A binder that lies across a set of helices has to satisfy a chemically mixed surface. Nonpolar side chains need to be covered, while any polar or charged group buried with them needs a partner to replace the water it loses. Here that problem was posed by an HPt domain-containing protein from an unclassified Oleiphilus, and the starting point was a 64-residue minibinder that met it with two helices.

The target sequence, possibly one domain of the full protein: MIDIDALSARLGNNATIVEKILGIFTTQYDSGAPVFESAITSGNTEEIYHLAHSLKGALANMCADEDAAAAAELESAARSGEIPEAHLVSEMEARIRAINEQIHTHLG

The starting binder sequence: SARLIRMLFELLELLEEVEREAENGKGSGGEARVPDNIIRVIFNFARSNFYVLERREERAKRSQ

Modelled complex:
Amino acid sequence: MIDIDALSARLGNNATIVEKILGIFTTQYDSGAPVFESAITSGNTEEIYHLAHSLKGALANMCADEDAAAAAELESAARSGEIPEAHLVSEMEARIRAINEQIHTHLG
Amino acid sequence: SARLIRMLFELLELLEEVEREAENGKGSGGEARVPDNIIRVIFNFARSNFYVLERREERAKRSQ
Repeated sequence: MIDIDALSARLGNNATIVEKILGIFTTQYDSGAPVFESAITSGNTEEIYHLAHSLKGALANMCADEDAAAAAELESAARSGEIPEAHLVSEMEARIRAINEQIHTHLG
Repeated sequence: SARLIRMLFELLELLEEVEREAENGKGSGGEARVPDNIIRVIFNFARSNFYVLERREERAKRSQ
């Protein structure tokens, strides 16, 4: 989950900046399809790596450190050239959905 | 890419709006600017989205 208080403090307690960053995340990650589905189906470990790396960075920048750690686990598996375990992908997708819900509730 | 450039313009517009609001709240004699550390956080967040933006643009070209 995003630590909204920590994010706000990092951004000078400027609600306009906070809300813009949250909106950019949902624009990229709340598209109706699972984030990793296409790359998993095609067996494209390089794409899984880049998606996981990007997600880790975005989550860390939004003060969602536990969720960023989950993305880092997918990144590590994909960097080794392996398809990550299905349960790790399923958990990451659940975390993304929960974060999208958190953002939508916050922007309300 | 066009999507990346658009996101950068949206972020620049955000910064101008925030600086404009700060000027209106300060009265005379000060310049309101977004602190460098906040600009760095915004840039790092924007950079982390570059791959996803590029991938979405590539898919849009193919879905004719």

All structures and outcomes came from computational prediction, with no assay behind them. Each variant was made from, and compared with, the best binder so far, called the parent sequence. Mutations were always in the binder.

The first variant carried Met7Leu, in helix 1, where the methionine only grazed the target's Ile24. Predicted binding was essentially unchanged, and the parent sequence was kept. Leucine packed against Ile24, and the binder's Ser48 gained a backbone hydrogen bond to target Ser54, but these additions brought no evident advantage.

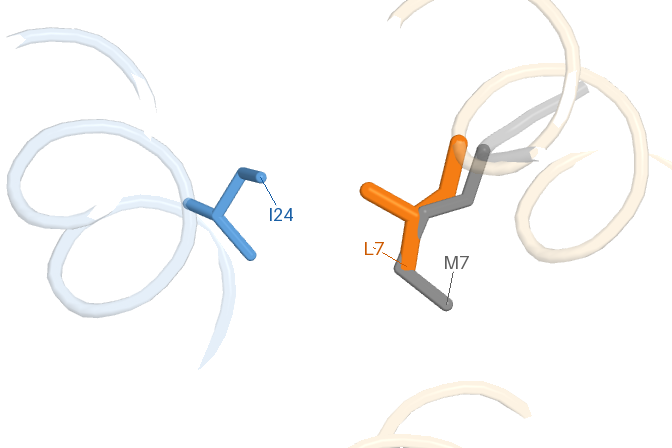
Met7Leu beside target Ile24, with the old side chain in gray, the new one in orange and the target in blue. Each close-up shows one of several predicted models, with close polar atoms joined by dashes; the text counts only contacts that most of the models share.

Phe45Ser changed a helix 2 residue whose ring lay among the target's Ile21, Ile24, Phe25, Ala58, Asn61 and Met62. The mutation was predicted to diminish binding and was not retained. The variant could not be placed on the target with confidence. A small hydroxyl side chain probably could not fill the largely nonpolar pocket that the ring had occupied.

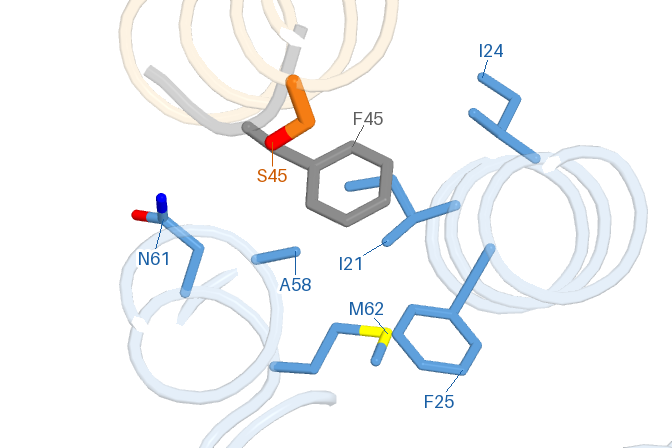
Phe45Ser laid onto the parent's pose, among target Ile21, Ile24, Phe25, Ala58, Asn61 and Met62.

Leu4Val shortened a side chain near the start of helix 1 that had no consistent contact with the target. It was predicted to boost binding greatly, and the variant became the parent sequence. Valine had no consistent contact either, so the contacts at this position did not explain the gain.

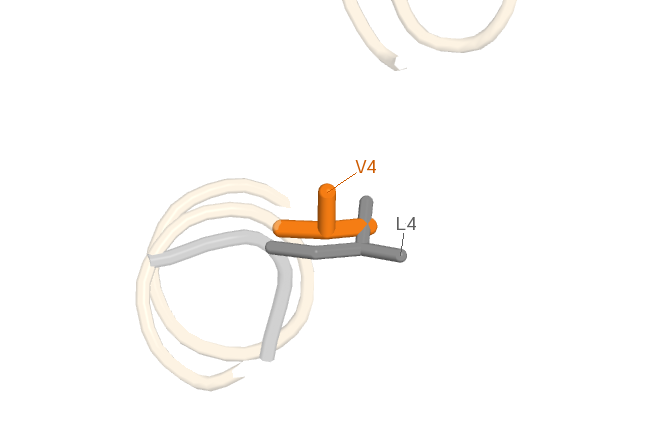
Leu4Val, with no target residue near enough to be drawn.

In helix 2, Val41Ala trimmed a residue that rested against the target's Arg10 and Leu11. Predicted binding diminished sharply, and valine stayed. No reliable pose emerged. Valine's methyl groups can cover both a leucine and the hydrocarbon stem of an arginine, and alanine was probably too short to do so.

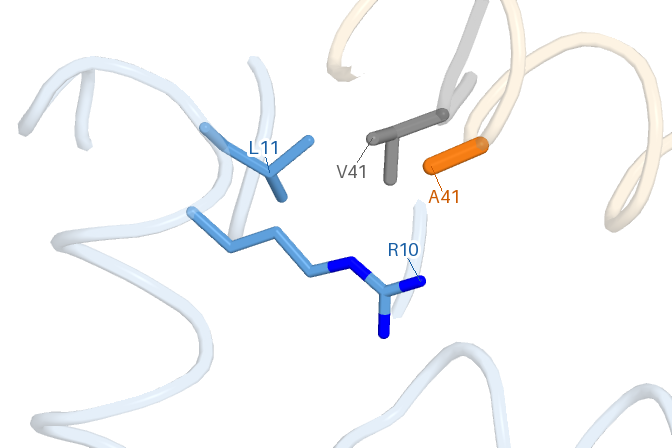
Val41Ala next to target Arg10 and Leu11.

The next variant paired Met7Gln with Arg59Gln. In the parent sequence, Met7 now packed against target Ile24, while Arg59 brushed target Ser38. Together the mutations were predicted to diminish binding greatly, and the variant was set aside. Gln7 kept the Ile24 contact and both touched and hydrogen-bonded to target Thr27, whereas Gln59 only just reached target Glu47. The start of helix 1 gained packing, but binder Leu14 and Val18 lost contact with target Lys20 and Ile17, respectively, and binder Ser48 lost its hydrogen bond to the backbone of target Ala58. These distant losses may have outweighed the local gains.

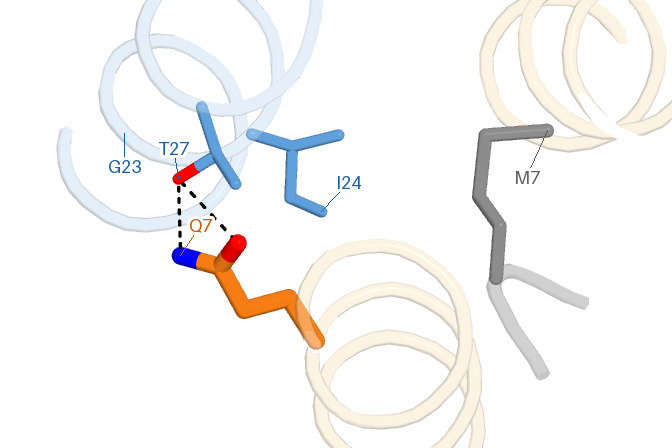
Met7Gln near target Gly23, Ile24 and Thr27, with the old binder laid onto the new pose.

Leu14Glu was combined with Val34Gln. Leu14 lay against the target's Thr16, Ile17 and Lys20, and Val34 had no regular partner. A large loss of binding was predicted, so neither mutation was kept. The variant's placement was uncertain. Glutamate might in principle pair with Lys20, but a charge beside Ile17 could have cost more than that pairing returned. An effect of Val34Gln could not be excluded.

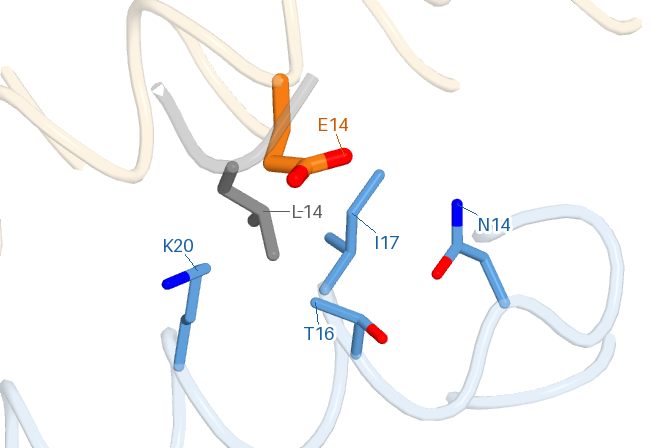
Leu14Glu with target Asn14, Thr16, Ile17 and Lys20.

Val18Leu, Ile38Asn, Ile42Val and Val52Ala were introduced together. On the target, Val18 touched Ile17, Ile38 touched Leu11, and Ile42 touched Ile17 and Ile21, while Val52 skimmed Gln28, Tyr29, Leu51 and Ser54. The set was predicted to diminish binding severely and was discarded. It yielded no dependable pose. Poorer coverage of the target's aliphatic side chains was a plausible cause, although no single mutation could be blamed.

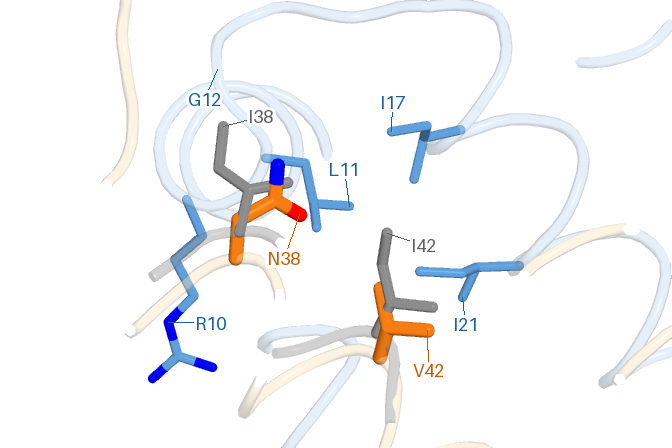
Ile38Asn and Ile42Val beside target Arg10, Leu11, Gly12, Ile17 and Ile21.

Another variant combined Leu11Met, Asn44Asp, Phe45Leu and Val52Ala. The binder's Leu11 packed against target Ile24, Asn44 made a backbone hydrogen bond to target Asn61, Phe45 filled its pocket, and Val52 made only glancing contacts. Modelled binding was greatly diminished, leaving the parent sequence in place. The complex could not be modelled with confidence. Loss of the aromatic ring would fit the result for Phe45Ser, but the other mutations may also have contributed.

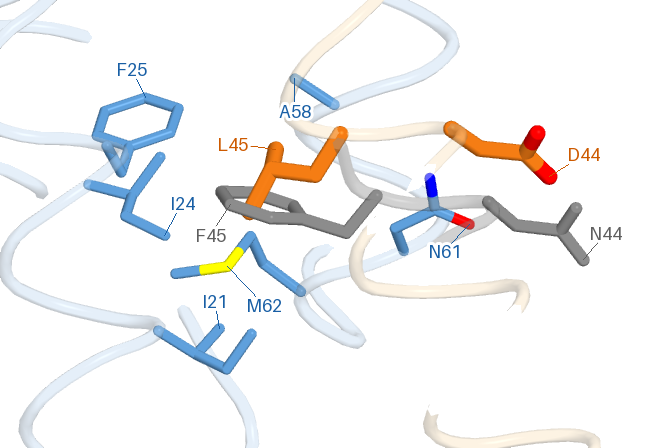
Phe45Leu and Asn44Asp with target Ile21, Ile24, Phe25, Ala58, Asn61 and Met62.

Met7Gln and Arg59Gln then reappeared alongside Ser48His and Arg55Ile. As before, Met7 met target Ile24 and Arg59 grazed target Ser38. Ser48 sat against target Gly57 and Ala58, hydrogen-bonding to the latter's backbone, and Arg55 formed a salt bridge with target Glu47. This combination was predicted to boost binding, and all four mutations entered the parent sequence.

His48 now packed against target Ser54 and Gly57, and Ile55 against target Glu47, His50 and Leu51. Gln7 and Gln59 hydrogen-bonded to target Thr27 and Glu47, respectively, although binder Phe45 and Val18 lost some packing. Because the two glutamines alone had fared badly in the same parent, the reversal depended on His48, Ile55 or both. Isoleucine may have supplied nonpolar coverage while Gln59 took over as a polar partner for Glu47.

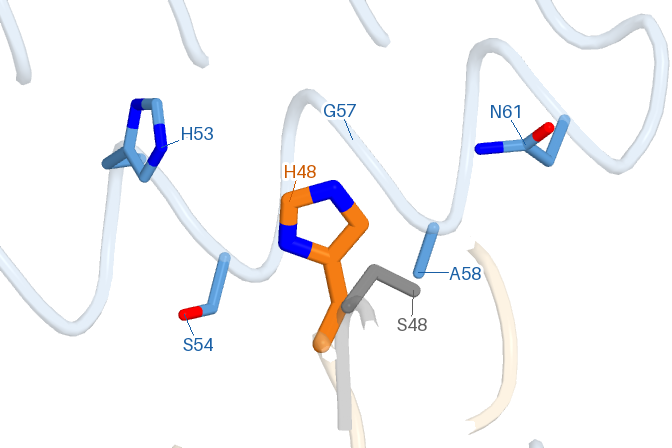
Ser48His among target His53, Ser54, Gly57, Ala58 and Asn61.

Gln7Phe, Leu8Ser, Leu11Lys and His48Pro came next. The three helix 1 residues all touched target Ile24, with Gln7 also bonding to target Thr27 and Leu11 reaching target Lys20 and Ile21. His48 lay against target Ser54 and Gly57. The mutations were predicted to diminish binding steeply and were dropped. No trustworthy pose was obtained. Serine and lysine probably spoiled a nonpolar face, and proline, which lacks a backbone amide hydrogen, may have disrupted helix 2.

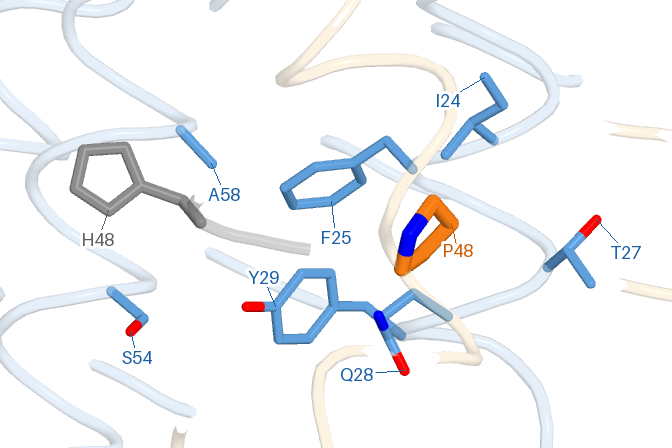
His48Pro laid onto the parent's pose, with target Ile24, Phe25, Thr27, Gln28, Tyr29, Ser54 and Ala58.

Pro35Tyr was tested with His48Thr, Ile55Lys and Gln59Ser. Pro35 had no stable contact, whereas His48 met target Ser54 and Gly57, Ile55 covered target Glu47, His50 and Leu51, and Gln59 bonded to Glu47. Predicted binding fell far below that of the parent sequence, which was retained. Thr48 hydrogen-bonded to Ser54 and Lys55 formed a salt bridge with target Glu46, while Tyr35 and Ser59 found no lasting partners. The binder also shifted, separating its Ile38 and Val41 from target Leu11. The new polar bonds apparently did not compensate for the displaced packing.

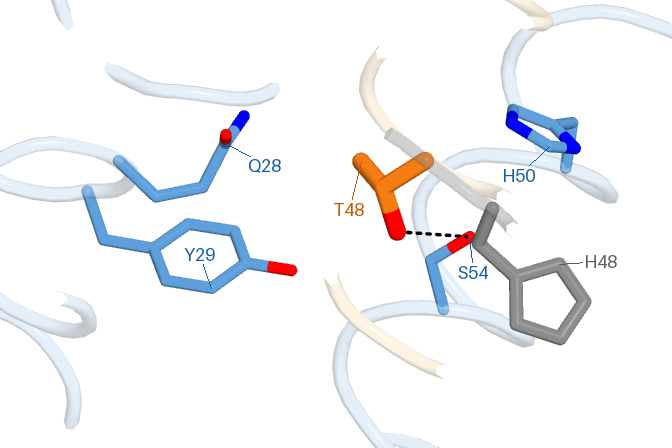
His48Thr near target Gln28, Tyr29, His50 and Ser54, with the old binder laid onto the new pose.

The following variant carried Val4Ala, Gln7Tyr, Asn37Trp and Ile55Trp. On the target, Val4 now touched Thr27 and Gln28, Gln7 engaged Ile24 and Thr27, Asn37 brushed Arg10, and Ile55 covered Glu47, His50 and Leu51. These changes were predicted to diminish binding greatly, and none was carried forward. The binding arrangement was left uncertain. Three bulky aromatic groups may have crowded the interface, though their effects could not be separated from the shortening at position 4.

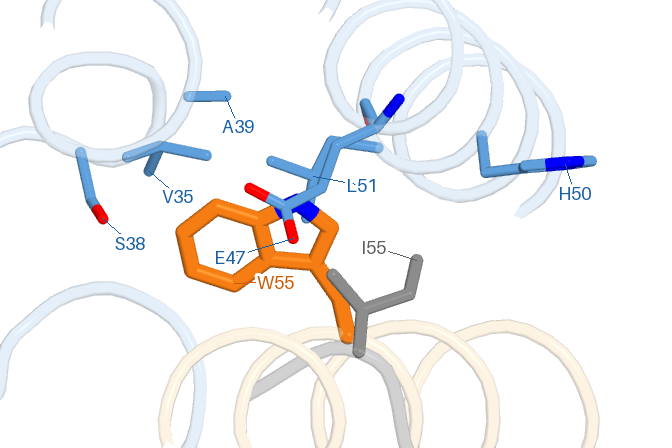
Ile55Trp laid onto the parent's pose, beside target Val35, Ser38, Ala39, Glu47, His50 and Leu51.

Val18Ala accompanied Asn49Arg. Val18 lightly touched target Asn14 and Ile17, and Asn49 was hydrogen-bonded to target Gln28, partly through backbone atoms. Computed binding diminished sharply, so the parent sequence stood. There was no convincing pose to inspect. A long, charged arginine may have fitted poorly where asparagine had been, but the smaller residue at position 18 could also have mattered.

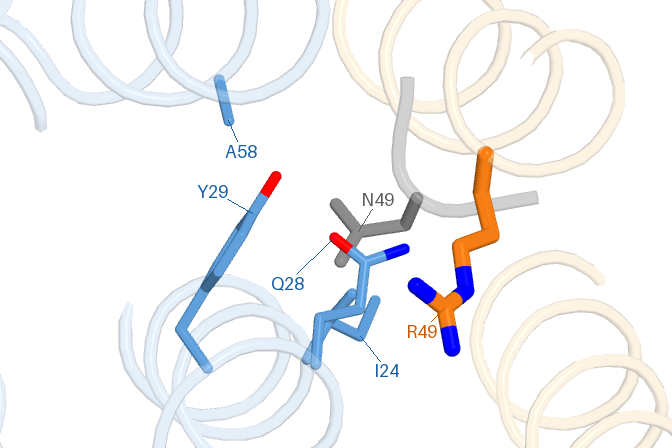
Asn49Arg with target Ile24, Gln28, Tyr29 and Ala58.

Pro35Thr and Ile42Val both altered helix 2, where Pro35 made no consistent contact and Ile42 rested on target Ile17. The pair was predicted to boost binding and joined the parent sequence. Thr35 also lacked a steady partner, and Val42 merely grazed target Ile17 and Ile21. Elsewhere, binder Asn37 settled against target Arg10, and binder Phe45 regained target Phe25. Removing the proline or shortening residue 42 may have let the helix seat better, but neither effect was isolated.

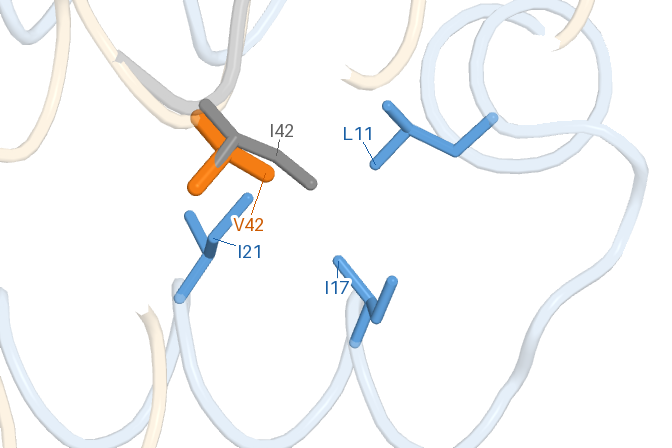
Ile42Val beside target Leu11, Ile17 and Ile21.

Asn49Met replaced the amide that hydrogen-bonded to target Gln28. It left predicted binding about level and was not adopted. Methionine kept the backbone hydrogen bond and packed against target Ile24, Gln28 and Tyr29, while binder His48 gained a hydrogen bond to target Ser54. However, Gln28 lost hydrogen bonds from binder residues 49 and 56, as well as its contact with binder Val4. The gains and losses seemed to cancel.

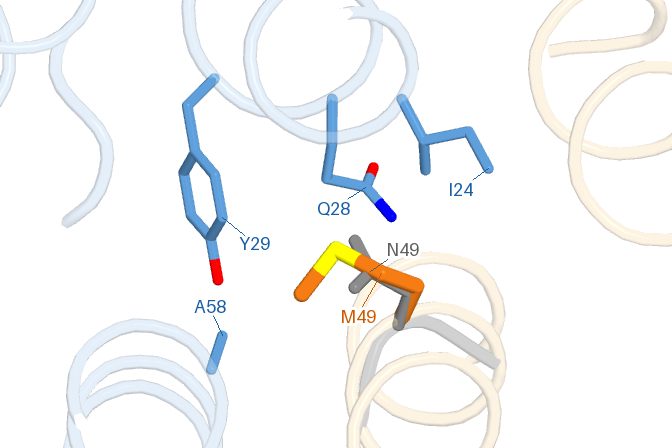
Asn49Met among target Ile24, Gln28, Tyr29 and Ala58.

Ile38Asp changed a residue that packed against the target's Leu11. This mutation was predicted to diminish binding greatly, and isoleucine was retained. Aspartate lay against target Arg10 instead, while binder Asn37 lost its contact with that arginine and binder Phe45 lost target Phe25. Proximity to a positive charge was apparently a poor substitute for covering the leucine, a reading also consistent with the earlier variant containing Ile38Asn.

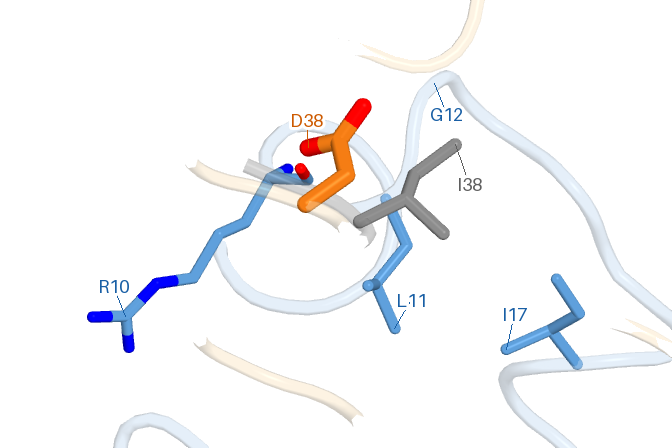
Ile38Asp near target Arg10, Leu11, Gly12 and Ile17.

Val52Asn and Leu53Gln altered neighbors at target Gln28, which Val52 packed against and Leu53 brushed. The prediction was for much diminished binding, and the pair was rejected. Asn52 scarcely reached target Leu51, and Gln53 had no stable contact. The binder shifted so that its Ile38 and Val41 left target Leu11 and its Val34 moved in. Nonpolar residues at 52 and 53 may have helped to hold helix 2 in position.

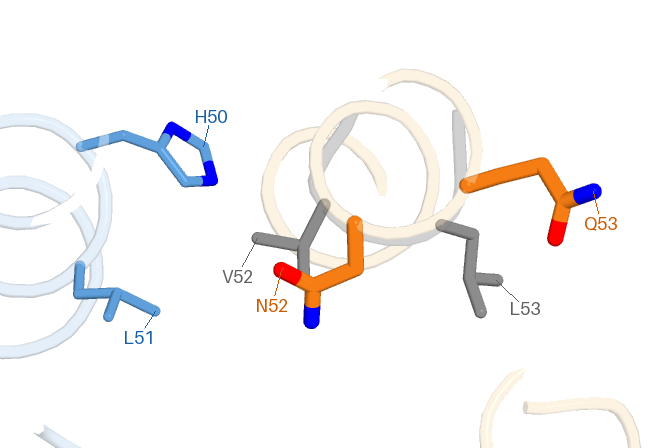
Val52Asn and Leu53Gln near target His50 and Leu51, with the old binder laid onto the new pose.

Val18Leu and Val52Ala were then tried as a pair. Val18 skimmed target Asn14 and Ile17, and Val52 lay against target Gln28. They were predicted to diminish binding strongly, so both valines remained. Leu18 packed against Ile17, but binder Leu14 lost that contact, and Ala52 only grazed target Gln28, Tyr29 and Ser54. Binder Asn37 and Phe45 also lost target Arg10 and Phe25, respectively. Added bulk at one site, reduced bulk at the other, or both may have unsettled the fit.

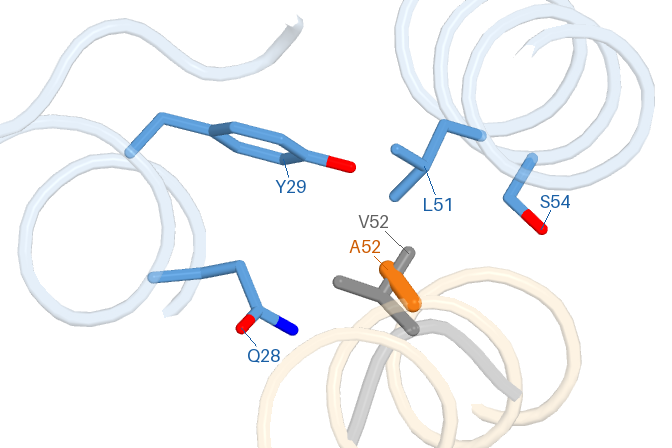
Val52Ala with target Gln28, Tyr29, Leu51 and Ser54.

The best design overall carried Leu4Val, Met7Gln, Pro35Thr, Ile42Val, Ser48His, Arg55Ile and Arg59Gln. Together these were predicted to boost binding greatly over the starting binder, and the interface was modelled with confidence.

The final binder sequence: SARVIRQLFELLELLEEVEREAENGKGSGGEARVTDNIIRVVFNFARHNFYVLEIREEQAKRSQ

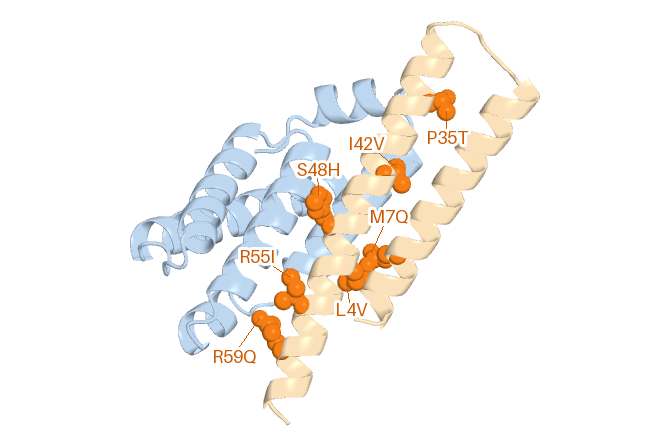
The whole final complex, with the target in pale blue, the binder in pale orange and the side chains that differ from the start as orange spheres.

For this target, the predictions favored a nonpolar center with polar partners around it. Binder position 45 was best served by a large aromatic ring, seated among target Ile21, Ile24, Phe25, Ala58 and Met62. Branched aliphatic residues at 38 and 41 covered target Leu11, and leucines at 8, 11 and 14 lined the target helix from Thr16 to Ile24. Valine was preferred to leucine at 4, for reasons the contacts left unclear. The valines at 18 and 52 also appeared worth keeping, although neither was changed alone.

Around that center, the favored design paired binder Glu10 with target Lys20, Gln7 with target Thr27, Asn49 and Arg56 with target Gln28, Tyr51 with target His50, and Gln59 and Arg62 with target Glu47. Methionine served about equally well at 49. His48 and Ile55 were supported only as a group with Gln7 and Gln59, and Thr35 and Val42 only as a pair. The predictions argued most directly against serine at 45, alanine at 41 and aspartate at 38. With less certainty, because the mutations came in groups, they also disfavored polar replacements for the leucines at 8, 11 and 14 or for residues 52 and 53, bulky aromatics at 7, 37 and 55, and proline at 48.